Nanobody substitutions against an HxlR family regulator

The target is an HxlR family transcriptional regulator from the PVC group.

Target sequence: MTNQIAAAKSKCPLTDLVDIIGGRWKVLALWRLIDGCKRFTELRRAMPGVTQKMLTQQLRQLEEDGLVTRKIYPQVPPKVEYRLTKTGEELCTLLVTLADWATLHMPALEAGKVTKKRMTETQEVIV

Starting nanobody, numbered sequentially along the chain: QVQLVESGGGLVQPGGSLRLSCAASGFYFSLWRMNWYRQVPGQGLEWVTSISTSGTTTYADSVKGRFTVSRDNPKSTVSLQMNSLKPEDTGVYYCMAEFSFLPDLQHWGQGTQVTVSS

The two are predicted to dock like this:
Amino acid sequence: MTNQIAAAKSKCPLTDLVDIIGGRWKVLALWRLIDGCKRFTELRRAMPGVTQKMLTQQLRQLEEDGLVTRKIYPQVPPKVEYRLTKTGEELCTLLVTLADWATLHMPALEAGKVTKKRMTETQEVIV
Amino acid sequence: QVQLVESGGGLVQPGGSLRLSCAASGFYFSLWRMNWYRQVPGQGLEWVTSISTSGTTTYADSVKGRFTVSRDNPKSTVSLQMNSLKPEDTGVYYCMAEFSFLPDLQHWGQGTQVTVSS
């Protein structure tokens, strides 16, 4: 109950959150789970450029942080699905709000290499 | 496991009203923009209306003033109130959910028939 508690309280909660969801793959993984459970291969297919090792690591960390959980079905071969936890859902709600804010106030973010949809020409996926 | 199920379609005389409903399941409904599209016989798919996650609505010019979209996040439903219906409103009406930040992430219902004839 000692030095670890003191070290933890030295961080701003927002800074801690940035550390937790930092990196491209964690936010994208959370967003790919927004419409329900996914198997590992479904997630990997929906995340171009991610390696199996990298996605495994990202999902493990998201699970450790309480944002994602696994369900393992006892069959042969075992079926494993990932889903958002309640905490993960709440975080996604905040991330959507933040992304809406960014879309409104930071047009330069819309210039990413992400696919420009013709819908309004100002609506883009922020990845 | 994602499902969108439309209901409330039917036959109605010109000038009449219908209320369509779309029941959603299998995803976190409140985080998704909801849309109504229609397919008029012999024509392509036409956007009708949208309602954002915050409840902001937009409408195609052809239905503005006559149609009202609304959503009920606790019940995971989106509704389309259609008033002053015209024969040209005849078509299959589809509910569609989209996540604005991943444009390939869309889910469509199977549609409900609306026929305005008289």
């Amino acid at each position: 109950m000692t030095n670890q508690i003191a070290a933890a309280k030295s961080k701003c909660p927002l800074t801690d959150l940035v550390d937790i969801i930092g990196g491209r793959w964690k936010v994208l993984a959370l967003w790919r789970l927004i419409d329900g459970c996914k198997r590992f291969t479904e997630l990997r297919r929906a995340m171009p450029g991610v390696t199996q090792k990298m996605l495994t690591q990202q999902l493990r960390q998201l699970e450790e942080d309480g944002l994602v959980t696994r369900k393992i079905y006892p069959q042969v071969p075992p079926k494993v699905e990932y889903r958002l936890t309640k905490t993960g859902e709440e975080l996604c709600t905040l991330l959507v709000t933040l992304a809406d804010w960014a879309t409104l106030h930071m047009p330069a973010l819309e210039a990413g290499k992400v696919t420009k949809k013709r819908m309004t020409e100002t609506q883009e996926v922020i990845v | 496991q994602v499902q969108l199920v439309e209901s409330g379609g039917g036959l109605v005389q010109p000038g009449g009203s219908l209320r369509l409903s779309c029941a959603a399941s299998g995803f976190y409904f409140s985080l998704w923009r909801m849309n109504w599209y229609r397919q008029v016989p012999g024509q392509g798919l036409e956007w009708v209306t949208s309602i954002s996650t915050s409840g902001t609505t937009t409408y195609a010019d052809s239905v503005k003033g006559r149609f009202t979209v609304s959503r009920d996040n606790p019940k995971s439903t989106v509704s389309l109130q259609m008033n002053s219906l015209k024969p040209e409103d005849t078509g299959v009406y589809y509910c569609m959910a989209e996540f604005s930040f991943l444009p390939d992430l869309q889910h469509w219902g199977q549609g409900t028939q609306v026929t305005v004839s008289s």

All structures and binding outcomes here are computed predictions, not measurements.

The first candidate, F101G, scores below the starting design, which remains the running best. In the binder's CDR3, F101 lies against target W31, V96, A99 and D100. Glycine leaves no side chain to cover that largely nonpolar helical surface, and no reliable pose is found. The lost ring and a more flexible loop could both contribute.

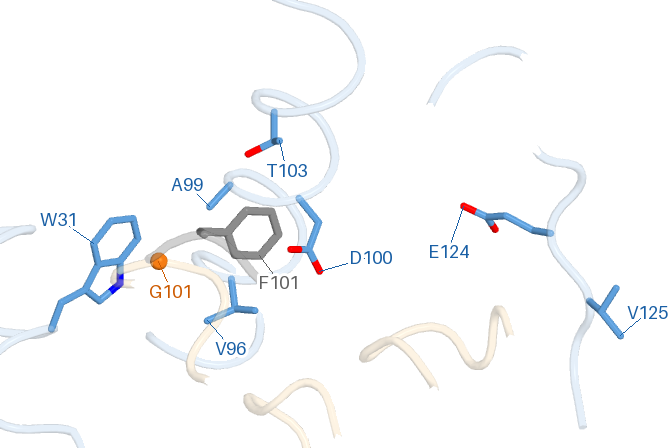
F101G beside target W31, V96, A99 and D100, with the old side chain in gray, the new one in orange and target residues in blue. Throughout, dashed lines are the polar contacts of just the one model drawn; only those that persist from model to model count as bonds in the text.

S100P is predicted to be tolerated, scoring about level with the running best, and is not kept. Neither serine nor proline makes a lasting target contact from this CDR3 position, although the pose shifts.

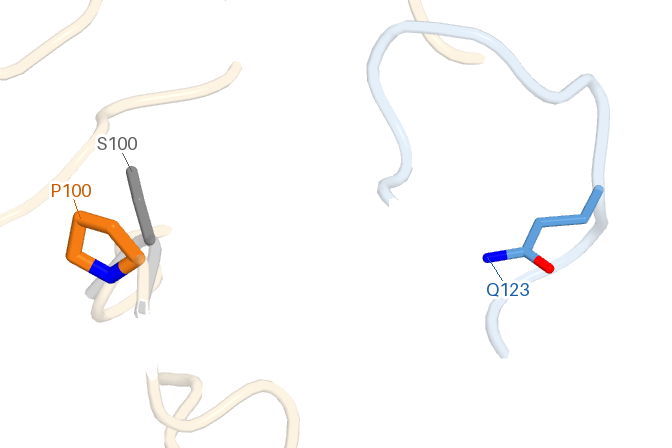
S100P, with target Q123.

W32F+S100P+L105I scores above the starting design and becomes the running best. In CDR1, the smaller F32 keeps tryptophan's contact with target I34 but gives up D35. In CDR3, I105 rests against D35 as leucine did, P100 still has no steady partner, and binder L102 gains target L28. A closer nonpolar fit may explain the gain. S100P was neutral alone, but the contributions within this combination cannot be separated.

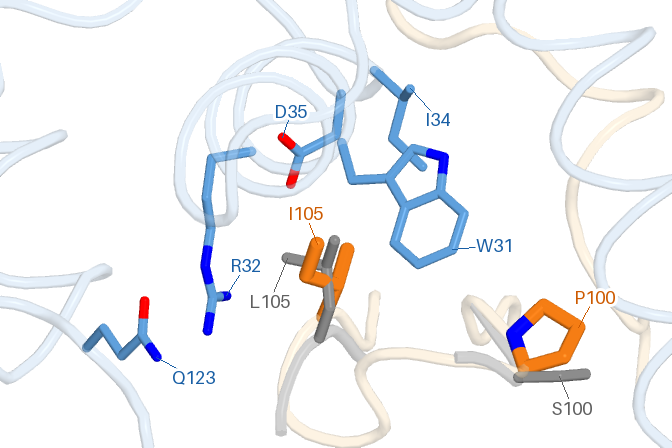
L105I and S100P, with target W31, R32, I34 and D35.

With F32Y+T53K+L102I, predicted binding is reduced, and the candidate is dropped. Binder F32 had touched target I34, T53 in CDR2 had grazed D100, and L102 had lain against L28, W31 and R32. The model no longer settles on a dependable pose. The added hydroxyl, the added charge or the altered branching could each be responsible.

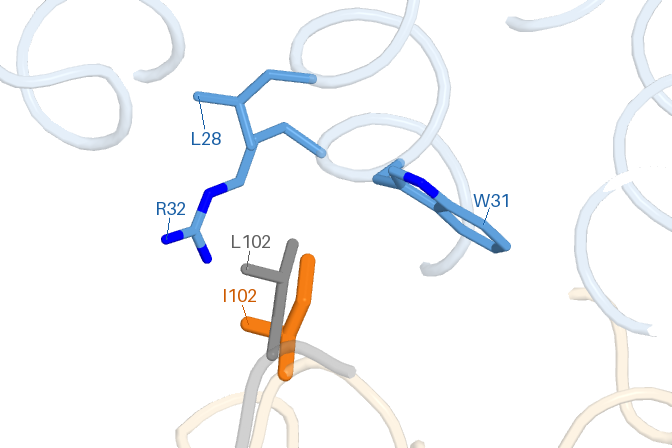
L102I, with target L28, W31 and R32.

F101Y is predicted to be advantageous and is carried forward. Phenylalanine only rested against target W31, V96, A99 and D100. In a shifted pose, tyrosine stays against A99 and D100, hydrogen bonds to their backbone and also bonds to the D100 side chain. This spot appears to suit a ring with a polar tip, which can both cover the helix and engage its polar groups.

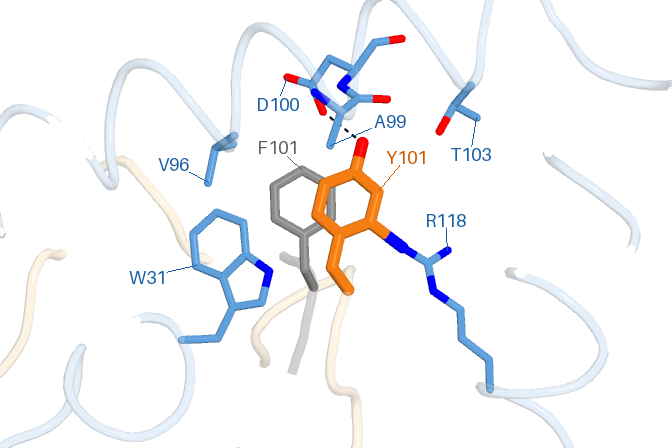
F101Y, with target W31, V96, A99, D100 and T103.

Y28R+I105E scores far below the running best and is discarded. Binder Y28 in CDR1 had covered target I34, L84 and E89 and hydrogen bonded to E89, while I105 touched D35. No credible pose remains. Glutamate could be repelled by D35, and arginine may fit poorly against I34 and L84, but neither effect is isolated.

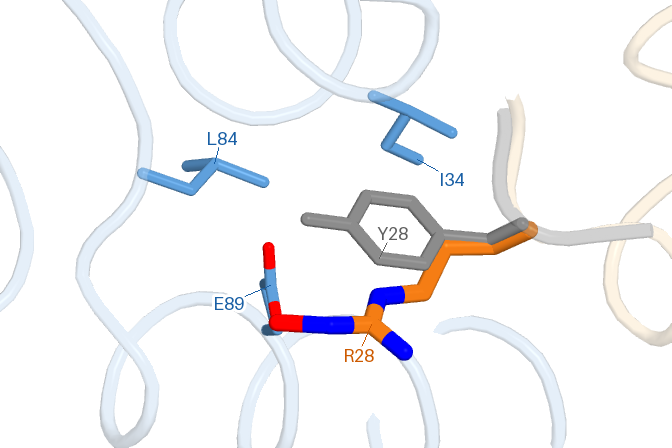
Y28R, with target I34, L84 and E89.

Y101R lowers predicted binding, so tyrosine stays. Arginine touches target W31 and A99, forms a salt bridge with D100 and hydrogen bonds to T103, but loses tyrosine's bonds to the backbone of A99 and D100. Charge pairing apparently does not make up for the rigid ring and those backbone bonds.

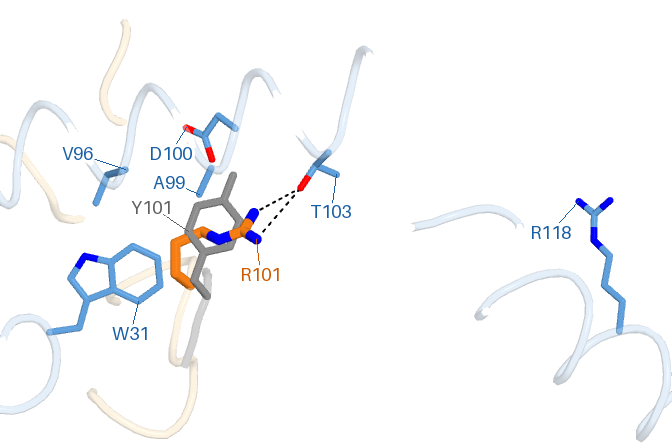
Y101R, with target W31, A99, D100 and T103.

Y28K+I105R is predicted to be damaging and is set aside. Binder K28 forms a salt bridge with target E89 and a backbone hydrogen bond with I34, but lacks tyrosine's side-chain contacts with I34 and L84. R105 pairs with D35, yet brings its positive charge close to target R32 and K38. Elsewhere, binder T53 gains target V96 and binder L102 loses target L28. Repulsion and lost nonpolar contact plausibly outweigh the new salt bridges.

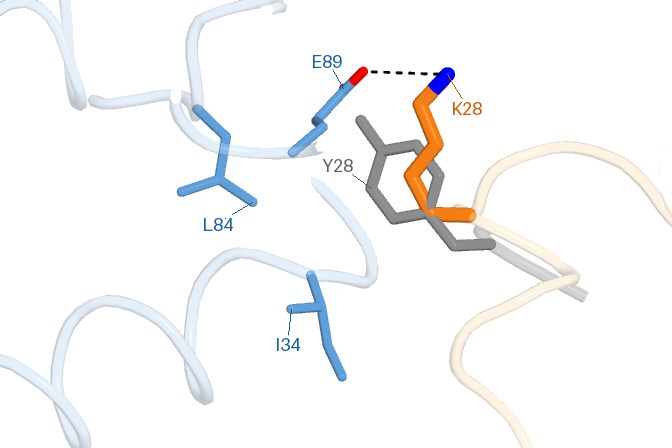
Y28K, with target I34, L84 and E89.

G26Y+F27Y+F99M greatly reduces predicted binding, and the running best stands. In CDR1, G26 had only brushed target D35 and F27 had leaned on it, while F99 in CDR3 covered W31, I34 and V96. The candidate has no trustworthy pose. Methionine may fill that hydrophobic patch less well than a ring, or replacing glycine may distort CDR1.

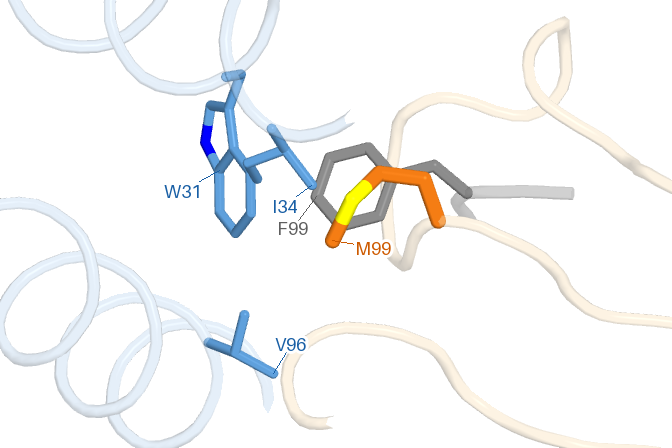
F99M, with target W31, I34 and V96.

E98N+P100R improves predicted binding and becomes the running best. Binder position 98 has no steady target contact as either glutamate or asparagine. Where proline had none either, binder R100 forms a salt bridge with target D100 and lies against T103. This added reach is a likely source of the gain, since it engages D100 while Y101 stays in place. Removing the negative charge at 98 may also help.

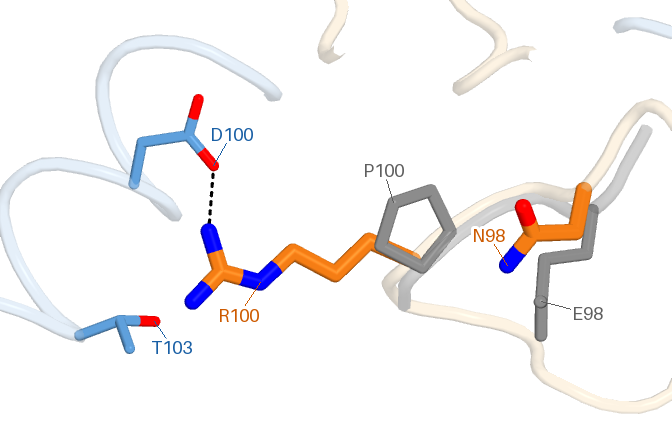
P100R and E98N, with target D100 and T103.

T53Y+F99Y+Y101L scores far below the running best and is not kept. Binder T53 had been at the fringe of target D100, F99 had covered W31, I34 and V96, and Y101 had touched W31 and hydrogen bonded to A99, D100 and T103. The pose becomes unreliable. Leucine cannot make those side-chain hydrogen bonds, and a hydroxyl at 99 may be unwelcome among nonpolar neighbors, though the added bulk at 53 could matter too.

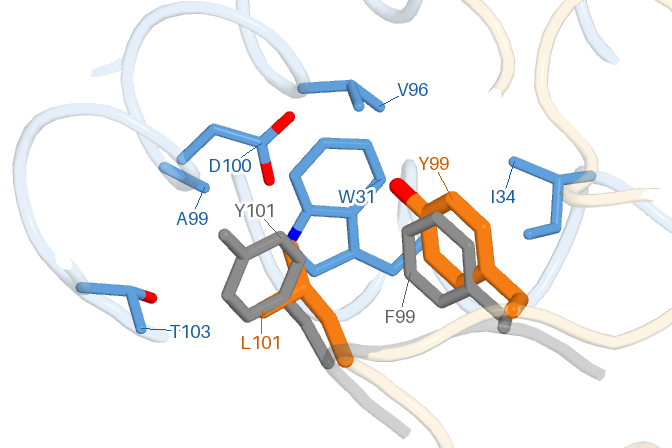
Y101L and F99Y, with target W31, I34, V96, A99, D100 and T103.

Y101P is predicted to be damaging, and tyrosine is retained. Proline touches target W31 and V96 but loses the hydrogen bonds to A99, D100 and T103. Its short, nonpolar ring seems able to serve only the hydrophobic part of this site.

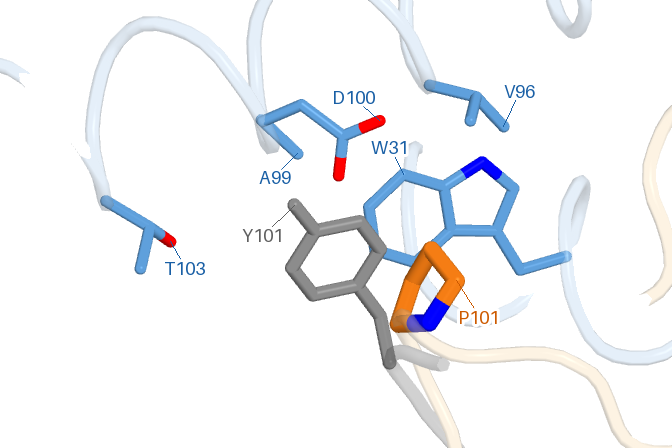
Y101P, with target W31, V96, A99, D100 and T103.

With Y101K, predicted binding is sharply reduced, leaving the running best as it is. Lysine keeps contact with target W31 and A99 and forms a salt bridge with D100, but the bonds to the backbone and to T103 disappear. As with arginine, a flexible cation appears a poor replacement for tyrosine. It may also compete with the neighboring binder R100 for the same aspartate.

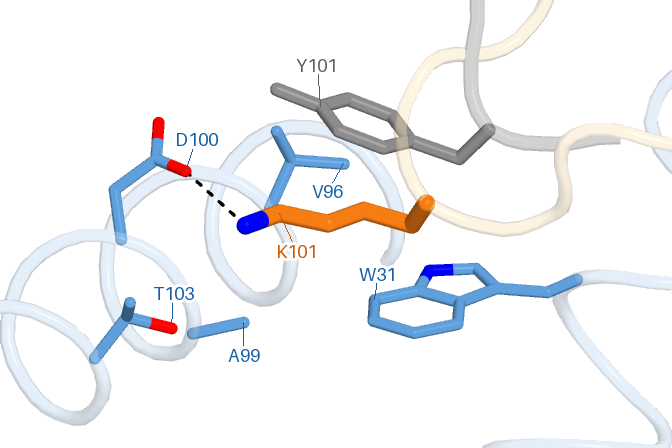
Y101K, with target W31, A99, D100 and T103.

H107R scores below the running best and is dropped. At the end of CDR3, histidine both rests against target D35 and hydrogen bonds to it. Arginine replaces this with a salt bridge, and binder V2 in the framework loses its own contact with D35. The compact ring may fit better around this loop residue than a long charged chain.

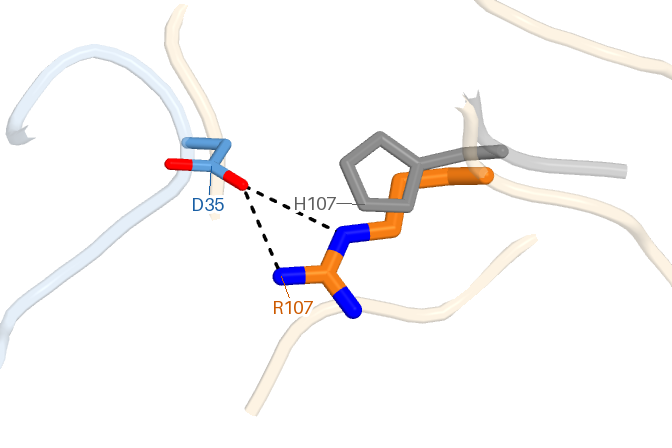
H107R, with target D35.

Y28L improves predicted binding and is carried forward. Binder L28 keeps the backbone hydrogen bond to target I34 that tyrosine makes in the running best, still touches I34 and E89, and gives up L84. A smaller hydrophobic side chain may sit more comfortably here, but with no new contact, the reason for the gain is uncertain.

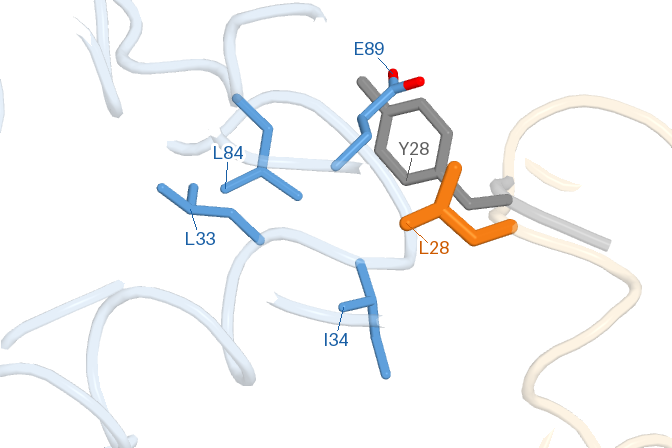
Y28L, with target I34, L84 and E89.

L31Y+D104S is predicted to be highly damaging and is discarded. In CDR1, Y31 keeps leucine's contacts with target I34, C92, T93 and V96 and adds hydrogen bonds to T93 and the backbone of E89 and T93. In CDR3, S104 only skims target R32, where aspartate formed a salt bridge. The pose shifts, and binder V2 loses target D35. The lost charge pair, crowding by the larger ring, or both may outweigh the new bonds.

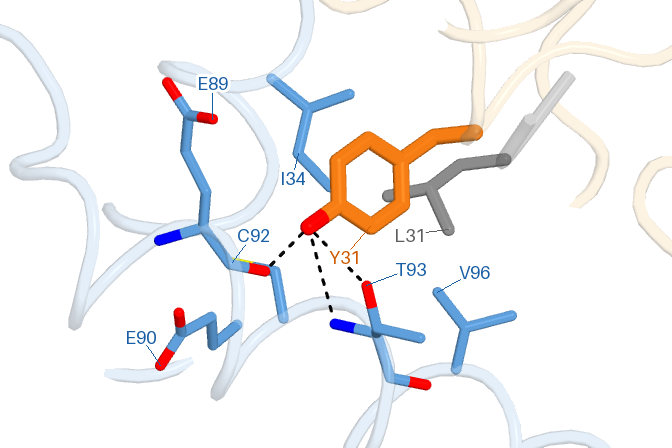
L31Y, with target I34, E89, C92, T93 and V96.

The best design overall carries Y28L+W32F+E98N+S100R+F101Y+L105I relative to the start. It scores far above the starting nanobody and has a confidently predicted interface.

Final sequence: QVQLVESGGGLVQPGGSLRLSCAASGFLFSLFRMNWYRQVPGQGLEWVTSISTSGTTTYADSVKGRFTVSRDNPKSTVSLQMNSLKPEDTGVYYCMANFRYLPDIQHWGQGTQVTVSS

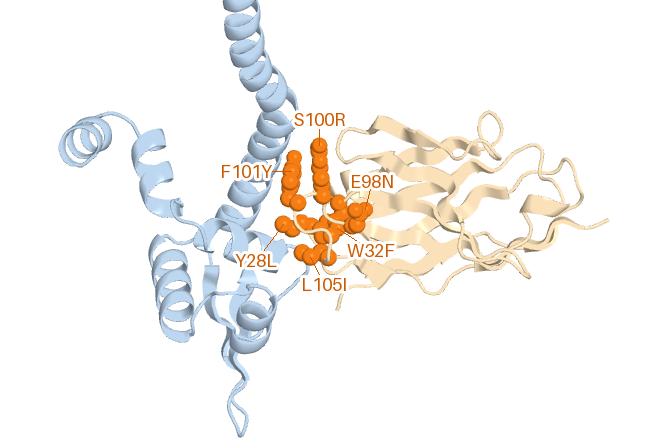
The whole final complex, with the target in pale blue, the binder in pale orange and side chains that differ from the start as orange spheres.

The predictions favor a hydrophobic center on this target, with binder L28, L31, F32 and F99 gathered around target I34. Binder L31 extends to C92, T93 and V96, F99 to W31 and V96, and L102 covers target L28, W31 and R32. Leucine is preferred to tyrosine at binder position 28. The other residues in this group changed only in combinations, so their individual requirements are less certain.

Around that center, the predictions favor specific polar partners. The clearest preference is tyrosine at binder 101, bonding to target A99, D100 and T103, with arginine at binder 100 also pairing with target D100. Binder D104 pairs with target R32, and H107 hydrogen bonds to target D35, which binder V2 and F27 flank.

The predictions disfavor glycine, proline, lysine or arginine at binder 101 and arginine at 107. Candidates with charges at both 28 and 105, replacements for F99, or L31Y together with D104S also fare worse. A new salt bridge accompanies a predicted gain where it comes from a previously idle position, but not where it replaces a side chain that already fits against the target.